Engineer: The target is a GntR family transcriptional regulator from Actinomycetes: MSLPEQLEEEIVLGLRFPRERLVEDELMRAFSAKRHVVRSALQELESRGLVERKPNVGAFVKAYTAKEVRDLYAVRELLEVHCARLIAVPVPAERLDELVEIQRRHDAGVETGQLHEVMKANTAFHRTLFGLSDNTVLVDAIQRHAQMAHAIRSVTVTSPEYLARSRNEHWAMIEALRAGDPETLAETCREHLLPSRDAYLNRLTAP

The starting antibody Fv is: VH: EVQLQESGPSLVKPSQTLSLTCSVTGDSVTRNPWSWIRKFPGNKLEYMGYIGSKGYINYHPSLKSRISITRDTSKNQHYLQLSSVTTEDTATYYCANGSRDYWGEGTLVTVSA VL: DIVLTQSPATLSVTPGDSVSLSCRASQSVDYSLHWYQQKSHESPRLLIKYTSMLASGIPSRFSGSGSGTDFTLSINSVETEDFGMYFCQQRGSRPWTFGGGTKLEIK

In silico complex, binder last:
């Protein structure tokens, strides 16, 4: 994995929290990387919305305002719900089996607390799910906005309750596909966005 | 609020076709899968089949040669037909939506000579 | 077809007791296992979906657990309104099948 990929993963897994300072010397040691490589990775992650650089102060894990969170998740809902409604039913058995296999890896990660495996399987699940629309432009747009949300999702990623809910919602999506029911799929996709959004917003307004 | 109501005959003779209607209010037959389930004497439940939101049909394999589930979007109804019935088809028949939050009251259909 | 075996067939309890009902699948259904309650002269009511998720309006004294082939419905402090039949259903493989039911009755 490249350094920007490794650092993004640490943000997603909640090993680095919103507003956390990303100190170049520490990153150089942690990743055994030269300074220019670390700087390039921070610039790349800034362009993806995961890192915020403040001139003469340093680099930080992006902290979204309440408005930015609501705006981002409104776009995610628009794209993901629409994509779910476009999926042609019935889904070919081979493609559905692929999705089920990914979800079984997600199940195993949730059951054993292997958060790295949960994150990998979750990403693969959603890309494969929306890929059933066969619209690669839409899938890429969905993925870009989901990546921007990784810092927001970090607040729930270690919660067993949220992980179990996420697992159950993935199975609900699979059942909707088996039933030939894109409207139930779309509603499940909409609800699936709420836990991380709401948890992050609640932290911003908590006393 | 969603309401489902089954209607049809309570007595059917062997070899005839059982025909039931499920009338839906508060939702559209095009938004959800709509299912038929039956409960036999002795509390055995059987999922008979469904019609999907885009009209996709799935039937229990043991019923495939005898069952037809259809819908009429203008009347907001869906229908069950089960041909060549025997006394073993005596059961309470339910319709339900895909989320399973809403079920009809059920209708007992007795198949006897 | 996946066979779901529910045990016990009948469970006699006093209101206030806590109970567990078992559902075993003949092969893995992953997390696609759901529970229904049916009281006398009523239609079935969905209690638990996806092994552990409470359906809308279901009291928190109900809970579910398990995965794969072994599943449990638990009722903490049974109330008089809880007596009736309980069915599990799998949707992991077609045809979707139900268990034979457990009757929860007053002792």
């Amino acid at each position: 994995m490249s350094l920007p990929e490794q650092l993004e993963e640490e943000i997603v897994l909640g090993l680095r929290f919103p507003r956390e300072r990303l100190v170049e010397d520490e990153l150089m040691r942690a990743f055994s990387a030269k300074r220019h490589v670390v700087r390039s990775a921070l610039q790349e992650l800034e362009s993806r919305g995961l890192v915020e650089r403040k001139p003469n102060v340093g680099a930080f894990v992006k902290a979204y305002t309440a408005k930015e969170v609501r705006d981002l998740y409104a776009v995610r809902e628009l794209l993901e719900v629409h994509c779910a409604r476009l999926i042609a039913v019935p889904v070919p058995a081979e493609r559905l089996d692929e999705l089920v296999e990914i979800q079984r890896r997600h199940d195993a990660g949730v059951e054993t607390g292997q958060l790295h495996e949960v994150m990998k399987a979750n990403t693969a699940f959603h890309r494969t799910l929306f890929g059933l629309s066969d619209n690669t432009v839409l899938v890429d747009a969905i993925q870009r906005h989901a990546q921007m949300a990784h810092a927001i999702r970090s607040v729930t990623v270690t919660s067993p309750e949220y992980l179990a809910r996420s697992r159950n919602e993935h199975w609900a999506m699979i059942e909707a596909l088996r039933a030939g029911d894109p409207e139930t799929l779309a509603e499940t996709c909409r609800e699936h966005l709420l836990p991380s959004r709401d948890a992050y917003l609640n932290r911003l307004t908590a006393p | 609020e969603v309401q489902l109501q089954e209607s049809g005959p309570s007595l059917v003779k062997p070899s005839q076709t059982l025909s039931l209607t499920c009338s839906v209010t508060g939702d559209s037959v095009t938004r959800n899968p709509w299912s038929w389930i039956r409960k036999f004497p002795g509390n055995k439940l059987e999922y008979m089949g469904y019609i999907g939101s885009k009209g996709y049909i799935n039937y229990h394999p043991s019923l495939k040669s005898r069952i037809s589930i259809t819908r009429d979007t203008s009347k907001n109804q869906h229908y069950l037909q089960l041909s060549s019935v025997t006394t073993e088809d005596t059961a309470t028949y339910y319709c339900a939506n895909g989320s399973r939050d809403y079920w009809g009251e059920g209708t007992l259909v007795t198949v006897s000579a | 077809d996946i066979v779901l075996t529910q045990s016990p067939a009948t469970l006699s309890v006093t209101p206030g007791d806590s109970v567990s009902l078992s559902c075993r699948a003949s092969q893995s259904v992953d997390y696609s296992l759901h529970w229904y309650q049916q009281k006398s002269h009523e239609s079935p009511r969905l209690l638990i979906k996806y092994t552990s998720m409470l359906a809308s309006g279901i009291p928190s004294r109900f809970s579910g657990s398990g995965s794969g082939t072994d599943f449990t419905l638990s009722i903490n402090s049974v109330e008089t309104e809880d007596f009736g039949m309980y069915f599990c259903q799998q949707r992991g493989s077609r045809p979707w099948t139900f268990g034979g039911g457990t009757k929860l009755e007053i002792k």

Where does it sit?

Analyst: On a mostly helical surface with adjoining loops. Nothing here is measured: structures and outcomes alike are computed. Numbering is sequential along each chain; antibody residues are marked heavy or light, and unmarked ones are the target's.

The light chain covers Trp171 and Glu175, with light Ser32, light His34 and light Tyr50 hydrogen-bonding to the glutamate. The heavy chain meets Val89, Pro90 and the stretch from Arg178 to Pro182. This starting design is our first template, meaning the best so far.

Engineer: True or false: heavy Pro33 to Leu with light Asp30 to Gly boosts predicted affinity.

Analyst: False; predicted affinity falls sharply. In the template, heavy Pro33 in CDR-H1 rests against Asp181, while light Asp30 in CDR-L1 touches Trp171 and forms a salt bridge with Arg104. Glycine offers neither side-chain contact, which may matter, but the variant has no reliable placement to inspect.

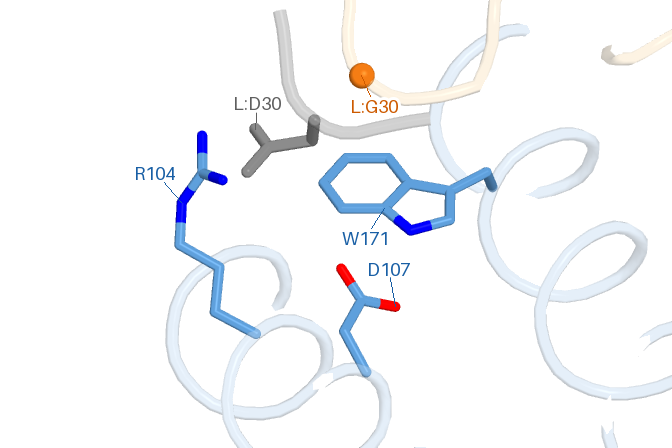
Light Asp30 to Gly near Arg104, Asp107 and Trp171, with the old residue gray, the new orange and the target blue. Dashes in these pictures mark polar contacts in a single prediction; the description keeps to bonds found in a majority of the models.

Engineer: How do heavy Lys54 to Arg and heavy Tyr56 to Leu affect the favourability of binding?

Analyst: It goes up in the prediction. Both sit in CDR-H2. The lysine lies against Val89 and Pro182; the arginine keeps Pro182 and hydrogen-bonds to the backbone of Arg85 and Ile87, plausibly because its broad guanidinium can reach several carbonyls. Leucine covers Pro90 as the tyrosine does. Both replacements enter the template.

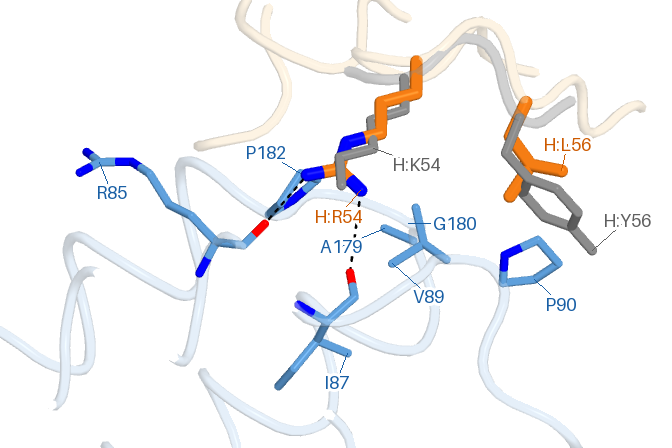
Heavy Lys54 to Arg and heavy Tyr56 to Leu, beside Arg85, Ile87, Pro90 and Pro182.

Engineer: Claim: light Ser52 to Asp with light Met53 to Gln makes a better binder. Agree?

Analyst: Disagree; it is predicted to bind far worse. In CDR-L2, the serine hydrogen-bonds to Asn168, and the methionine grazes Asn168 and Glu169. The variant's position is uncertain, so repulsion between the new aspartate and Glu169 is only a possibility.

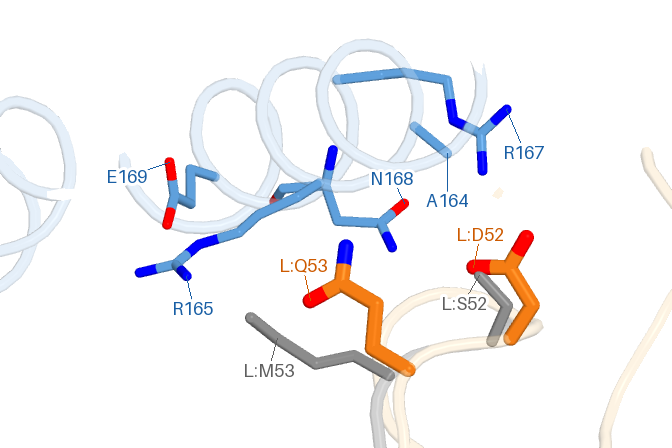
Light Ser52 to Asp and light Met53 to Gln, overlaid on the template's pose near Asn168 and Glu169.

Engineer: What happens with heavy Asn32 to His, light Asp30 to Trp and light Gly92 to Gln?

Analyst: Modelled binding drops steeply, with no dependable pose. Heavy Asn32 in CDR-H1 only brushes Thr184, as light Gly92 in CDR-L3 does Arg178. All three replacements add bulk, and tryptophan cannot keep the salt bridge to Arg104, so crowding or lost charge pairing could be responsible.

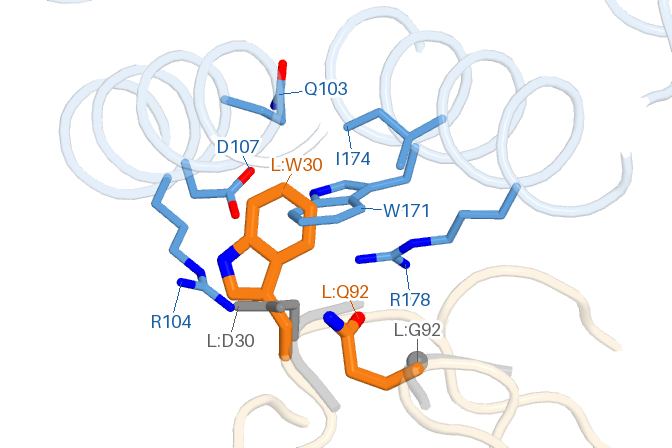
Light Asp30 to Trp and light Gly92 to Gln, overlaid on the template's pose near Arg104, Trp171 and Arg178.

Engineer: Do heavy Trp34 to Leu, heavy Ser99 to Phe and light Ser32 to Ile favour binding or disfavour it?

Analyst: They favour it, as modelled. Heavy Ser99 in CDR-H3 has no lasting contact, whereas phenylalanine reaches Glu175, Ala176, Ala179 and Thr184. In CDR-L1, isoleucine trades the serine's hydrogen bond for packing against Trp171 and Glu175. Heavy position 34, in CDR-H1, has no consistent target contact either way.

Elsewhere, heavy Ser53 gains a hydrogen bond to Asp181, heavy Arg54 and heavy Leu56 reach Val89, and light His34 loses its bond to Glu175. Added nonpolar burial probably outweighs the lost bonds. All three replacements carry forward.

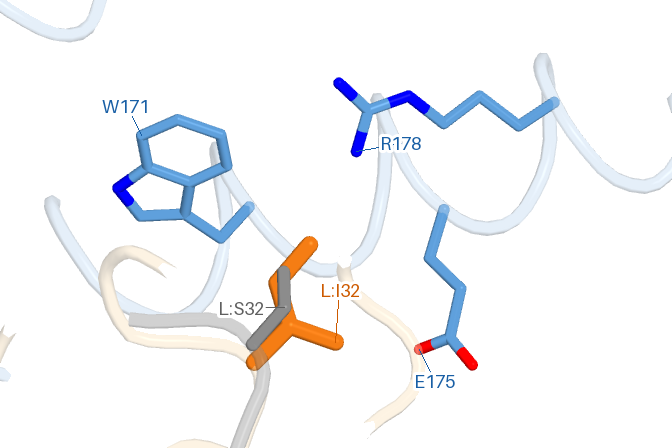
Light Ser32 to Ile, beside Trp171, Glu175 and Arg178.

Engineer: True or false: heavy Gly52 to Asn, heavy Ser53 to Tyr and light Ser52 to Ala raise affinity.

Analyst: False; computed affinity is much lower. In CDR-H2, the asparagine only skims Ala179 and Gly180. The tyrosine leans on Asp181 and Pro182, giving up the serine's hydrogen bond to Asp181 and contact with Glu183. Alanine has no hydroxyl for Asn168. Heavy Arg54 also leaves Pro182, and heavy Leu56 leaves Val89. The new packing seems poor compensation.

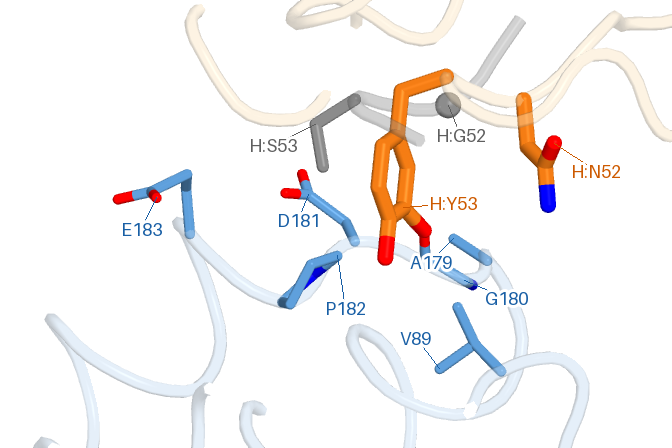
Heavy Gly52 to Asn and heavy Ser53 to Tyr, beside the stretch from Ala179 to Glu183.

Engineer: How does the favourability of binding respond to heavy Phe99 to His with light Asp30 to Tyr?

Analyst: It is predicted to go down. The smaller, more polar histidine retains only a faint touch on Thr184. Tyrosine lies against Val100, Arg104 and Trp171 but forfeits the salt bridge, and heavy Arg54 slips off Val89. Glu175 gains a salt bridge from heavy Arg100 and a hydrogen bond from light His34, apparently not enough.

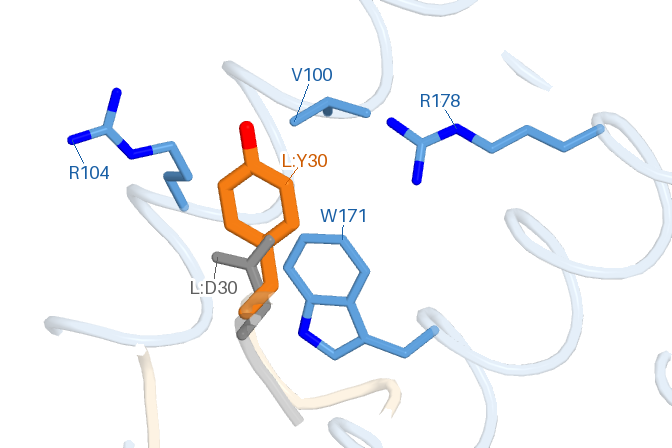
Light Asp30 to Tyr, beside Val100, Arg104 and Trp171.

Engineer: Claim: heavy Pro33 to Asn, light Ser52 to Gln and light Arg91 to Asn beat the template. Agree?

Analyst: Disagree; predicted binding is about equal. Heavy Asn33 hydrogen-bonds to Asp181 and Thr184 where proline only packs. Light Gln52 bonds to Arg167 instead of Asn168. In CDR-L3, light Asn91 replaces a salt bridge to Glu175 with a hydrogen bond, while heavy Arg100 takes up that charge pairing. Heavy Phe99 loses Glu175 and Ala179. The changes seem to cancel, and the template stays.

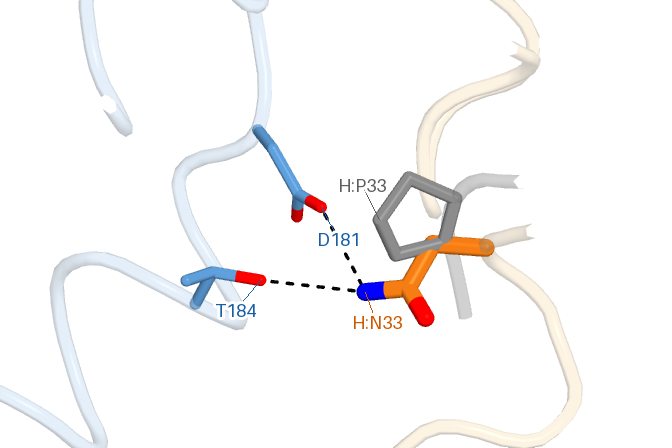
Heavy Pro33 to Asn, beside Asp181 and Thr184.

Engineer: What happens with light Asp30 to Arg and light Ile32 to Tyr?

Analyst: Expected binding falls a long way. Arginine would face Arg104 with a like charge instead of an opposite one, and tyrosine may be too large for the isoleucine's place against Trp171 and Glu175. Both are inferences, since the variant finds no convincing fit.

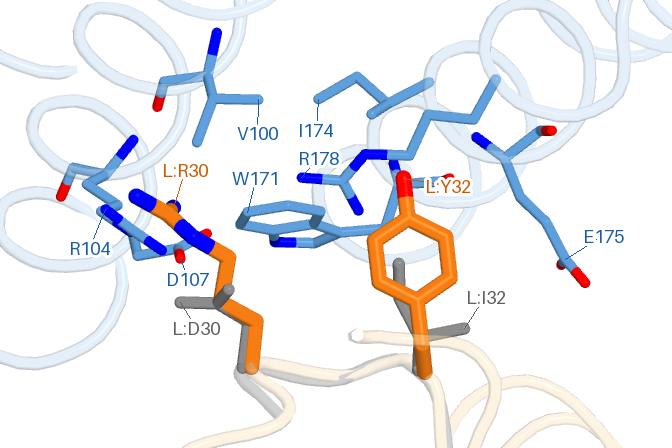
Light Asp30 to Arg and light Ile32 to Tyr, overlaid on the template's pose near Arg104, Trp171 and Glu175.

Engineer: Does heavy Pro33 to Leu with light Tyr50 to Asn favour binding or disfavour it?

Analyst: It favours predicted binding. Leucine rests on Asp181 just as proline does. In CDR-L2, asparagine gives up the ring's packing on Trp171 and Glu175 but keeps the hydrogen bonds to Asn168 and Glu175 and contact with Ala172. Light His34 regains its bond to Glu175 and light Lys49 forms a salt bridge with Glu191, though heavy Phe99 leaves Ala179.

The smaller side chain may let its neighbours settle closer. Both replacements join the template. Since the leucine is accepted here, its earlier partner, light Asp30 to Gly, looks the likelier cause of that loss, although the template differs.

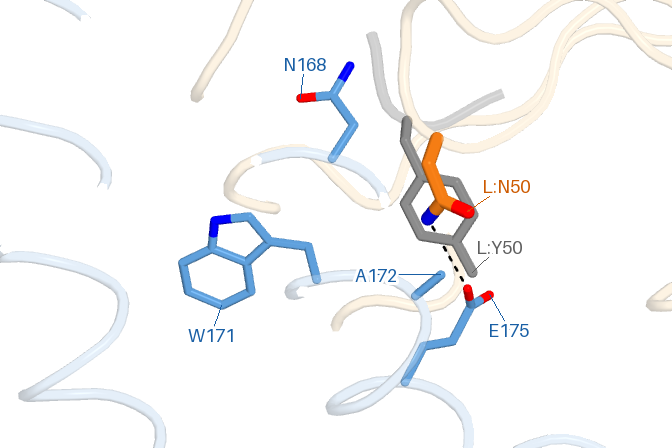
Light Tyr50 to Asn, beside Asn168, Trp171, Ala172 and Glu175.

Engineer: True or false: heavy Arg54 to Gln with light Arg91 to Lys increases affinity.

Analyst: False; modelled affinity plunges, and the complex is poorly defined. In this template, heavy Arg54 bonds to the Arg85 backbone, lies along Val89 and Pro182, and pairs with Glu183. Glutamine is shorter and neutral, so it probably cannot do all that. Lysine keeps the charge that light Arg91 offers Glu175, but with different geometry.

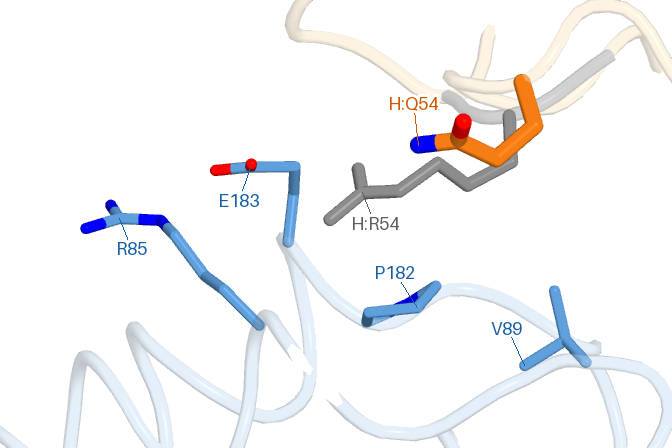
Heavy Arg54 to Gln, overlaid on the template's pose near Arg85, Val89, Pro182 and Glu183.

Engineer: How do heavy Leu56 to Ala, light Asp30 to Leu and light Asn50 to His affect the favourability of binding?

Analyst: It goes far down in the prediction. Alanine falls short of Pro90, and light Leu30 keeps Trp171 without bridging to Arg104. Histidine preserves the asparagine's hydrogen bonds but not its packing on Asn168. Heavy Arg54 also loses its pairing with Glu183. These scattered losses probably add up.

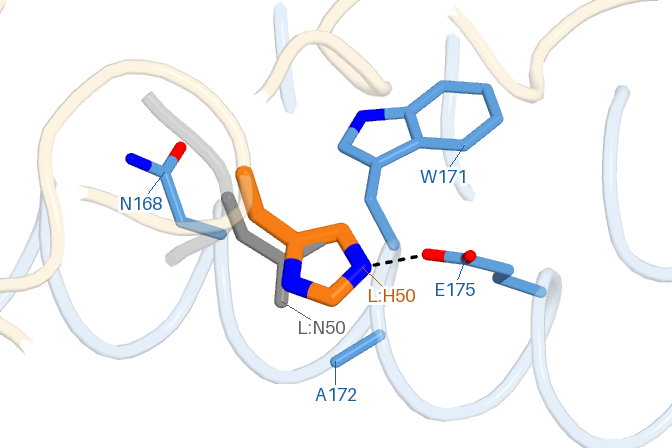
Light Asn50 to His, beside Asn168, Ala172 and Glu175.

Engineer: Claim: heavy Leu56 to Ile, light Lys49 to Gly and light Ser52 to Asn improve the binder. Agree?

Analyst: Disagree; computed binding is far worse. Isoleucine keeps Pro90 and adds Val89, and asparagine preserves the bond to Asn168. Glycine, however, removes the framework lysine's salt bridge to Glu191, and heavy Ser53 loses both Asp181 and Glu183. Those losses are plausible causes, though no replacement is isolated.

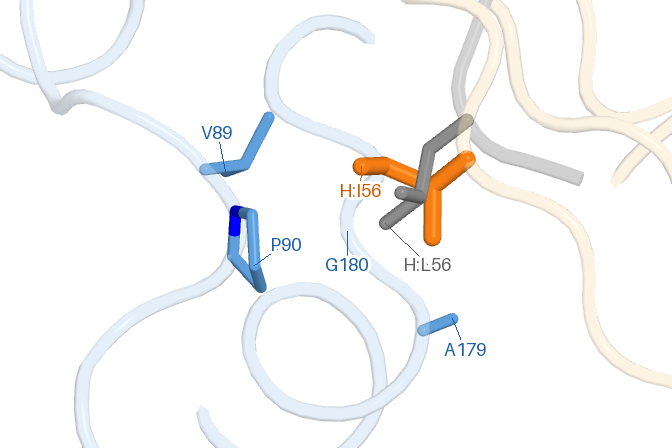
Heavy Leu56 to Ile, beside Val89 and Pro90.

Engineer: What happens with light Tyr31 to Glu and light Ile32 to Thr?

Analyst: Binding is expected to weaken greatly, and no trustworthy arrangement emerges. Light Tyr31 in CDR-L1 lies against Asp107, Arg167 and Trp171 and hydrogen-bonds to Glu111. Glutamate would bring negative charge beside those acids, while threonine offers Trp171 less nonpolar surface than isoleucine. Either could hurt.

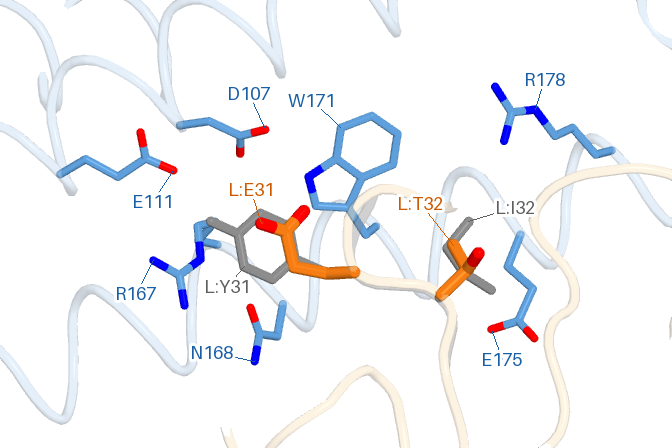
Light Tyr31 to Glu and light Ile32 to Thr, overlaid on the template's pose near Asp107, Glu111 and Trp171.

Engineer: Do light Met53 to His and light Arg91 to His favour binding or disfavour it?

Analyst: They strongly disfavour it in the prediction. The methionine lies along Asn168 and Glu169, and the arginine pairs with Glu175. A stiff, mostly neutral ring may suit neither place, but the variant's placement is too uncertain to show why.

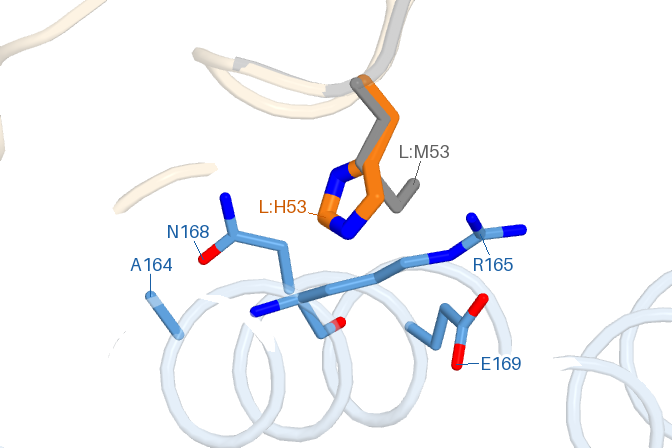
Light Met53 to His, overlaid on the template's pose near Asn168 and Glu169.

Engineer: True or false: heavy Leu56 to Ile, light Lys49 to Glu and light Ser52 to Ile boost affinity.

Analyst: False; predicted affinity drops heavily, without a settled pose. Glutamate would turn attraction to Glu191 into repulsion, and the light Ile52 side chain cannot hydrogen-bond to Asn168. The change beside Pro90 looks milder, but both designs containing it fare poorly, so it cannot be cleared.

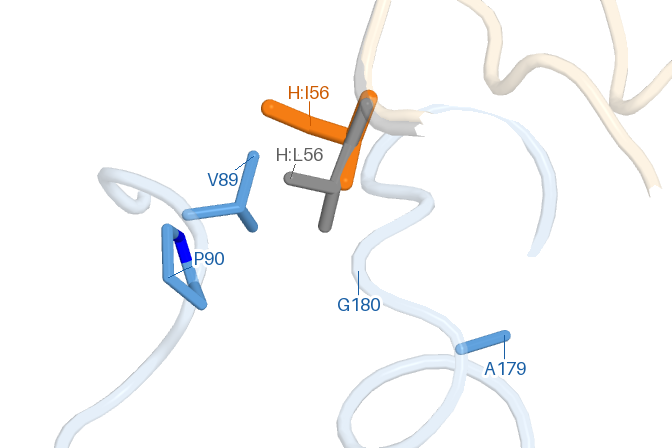
Heavy Leu56 to Ile, overlaid on the template's pose near Val89 and Pro90.

Engineer: Which design comes out best overall?

Analyst: The one with heavy Pro33 to Leu, heavy Trp34 to Leu, heavy Lys54 to Arg, heavy Tyr56 to Leu, heavy Ser99 to Phe, light Ser32 to Ile and light Tyr50 to Asn. Its interface is confidently modelled, and its predicted binding is far better than the start's: VH: EVQLQESGPSLVKPSQTLSLTCSVTGDSVTRNLLSWIRKFPGNKLEYMGYIGSRGLINYHPSLKSRISITRDTSKNQHYLQLSSVTTEDTATYYCANGFRDYWGEGTLVTVSA VL: DIVLTQSPATLSVTPGDSVSLSCRASQSVDYILHWYQQKSHESPRLLIKNTSMLASGIPSRFSGSGSGTDFTLSINSVETEDFGMYFCQQRGSRPWTFGGGTKLEIK

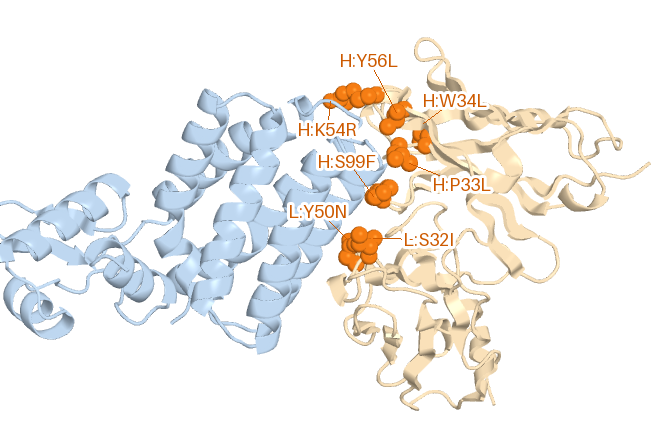
The whole final complex, with the target pale blue, the antibody pale orange and side chains that differ from the start as orange spheres.

Engineer: What does this target want from a binder?

Analyst: The predictions favour nonpolar cover around Trp171 and Glu175, from light Tyr31, light Ile32 and heavy Phe99, while light His34, light Asn50 and light Arg91 give the glutamate polar partners. Around that centre they favour complementary charges: light Asp30 for Arg104, light Lys49 for Glu191, and heavy Arg54 for Glu183 and the Arg85 backbone. Heavy Leu56 suits Pro90, and the small hydroxyl side chains of heavy Ser53 and light Ser52 suit Asp181 and Asn168.

They disfavour designs that remove or reverse those outer charges, put acids near the target's acids, or make the central nonpolar side chains more polar. Every design that replaces light Asp30 loses ground, whereas heavy position 33 appears tolerant. Because the replacements always come in groups, each single-position preference remains an inference.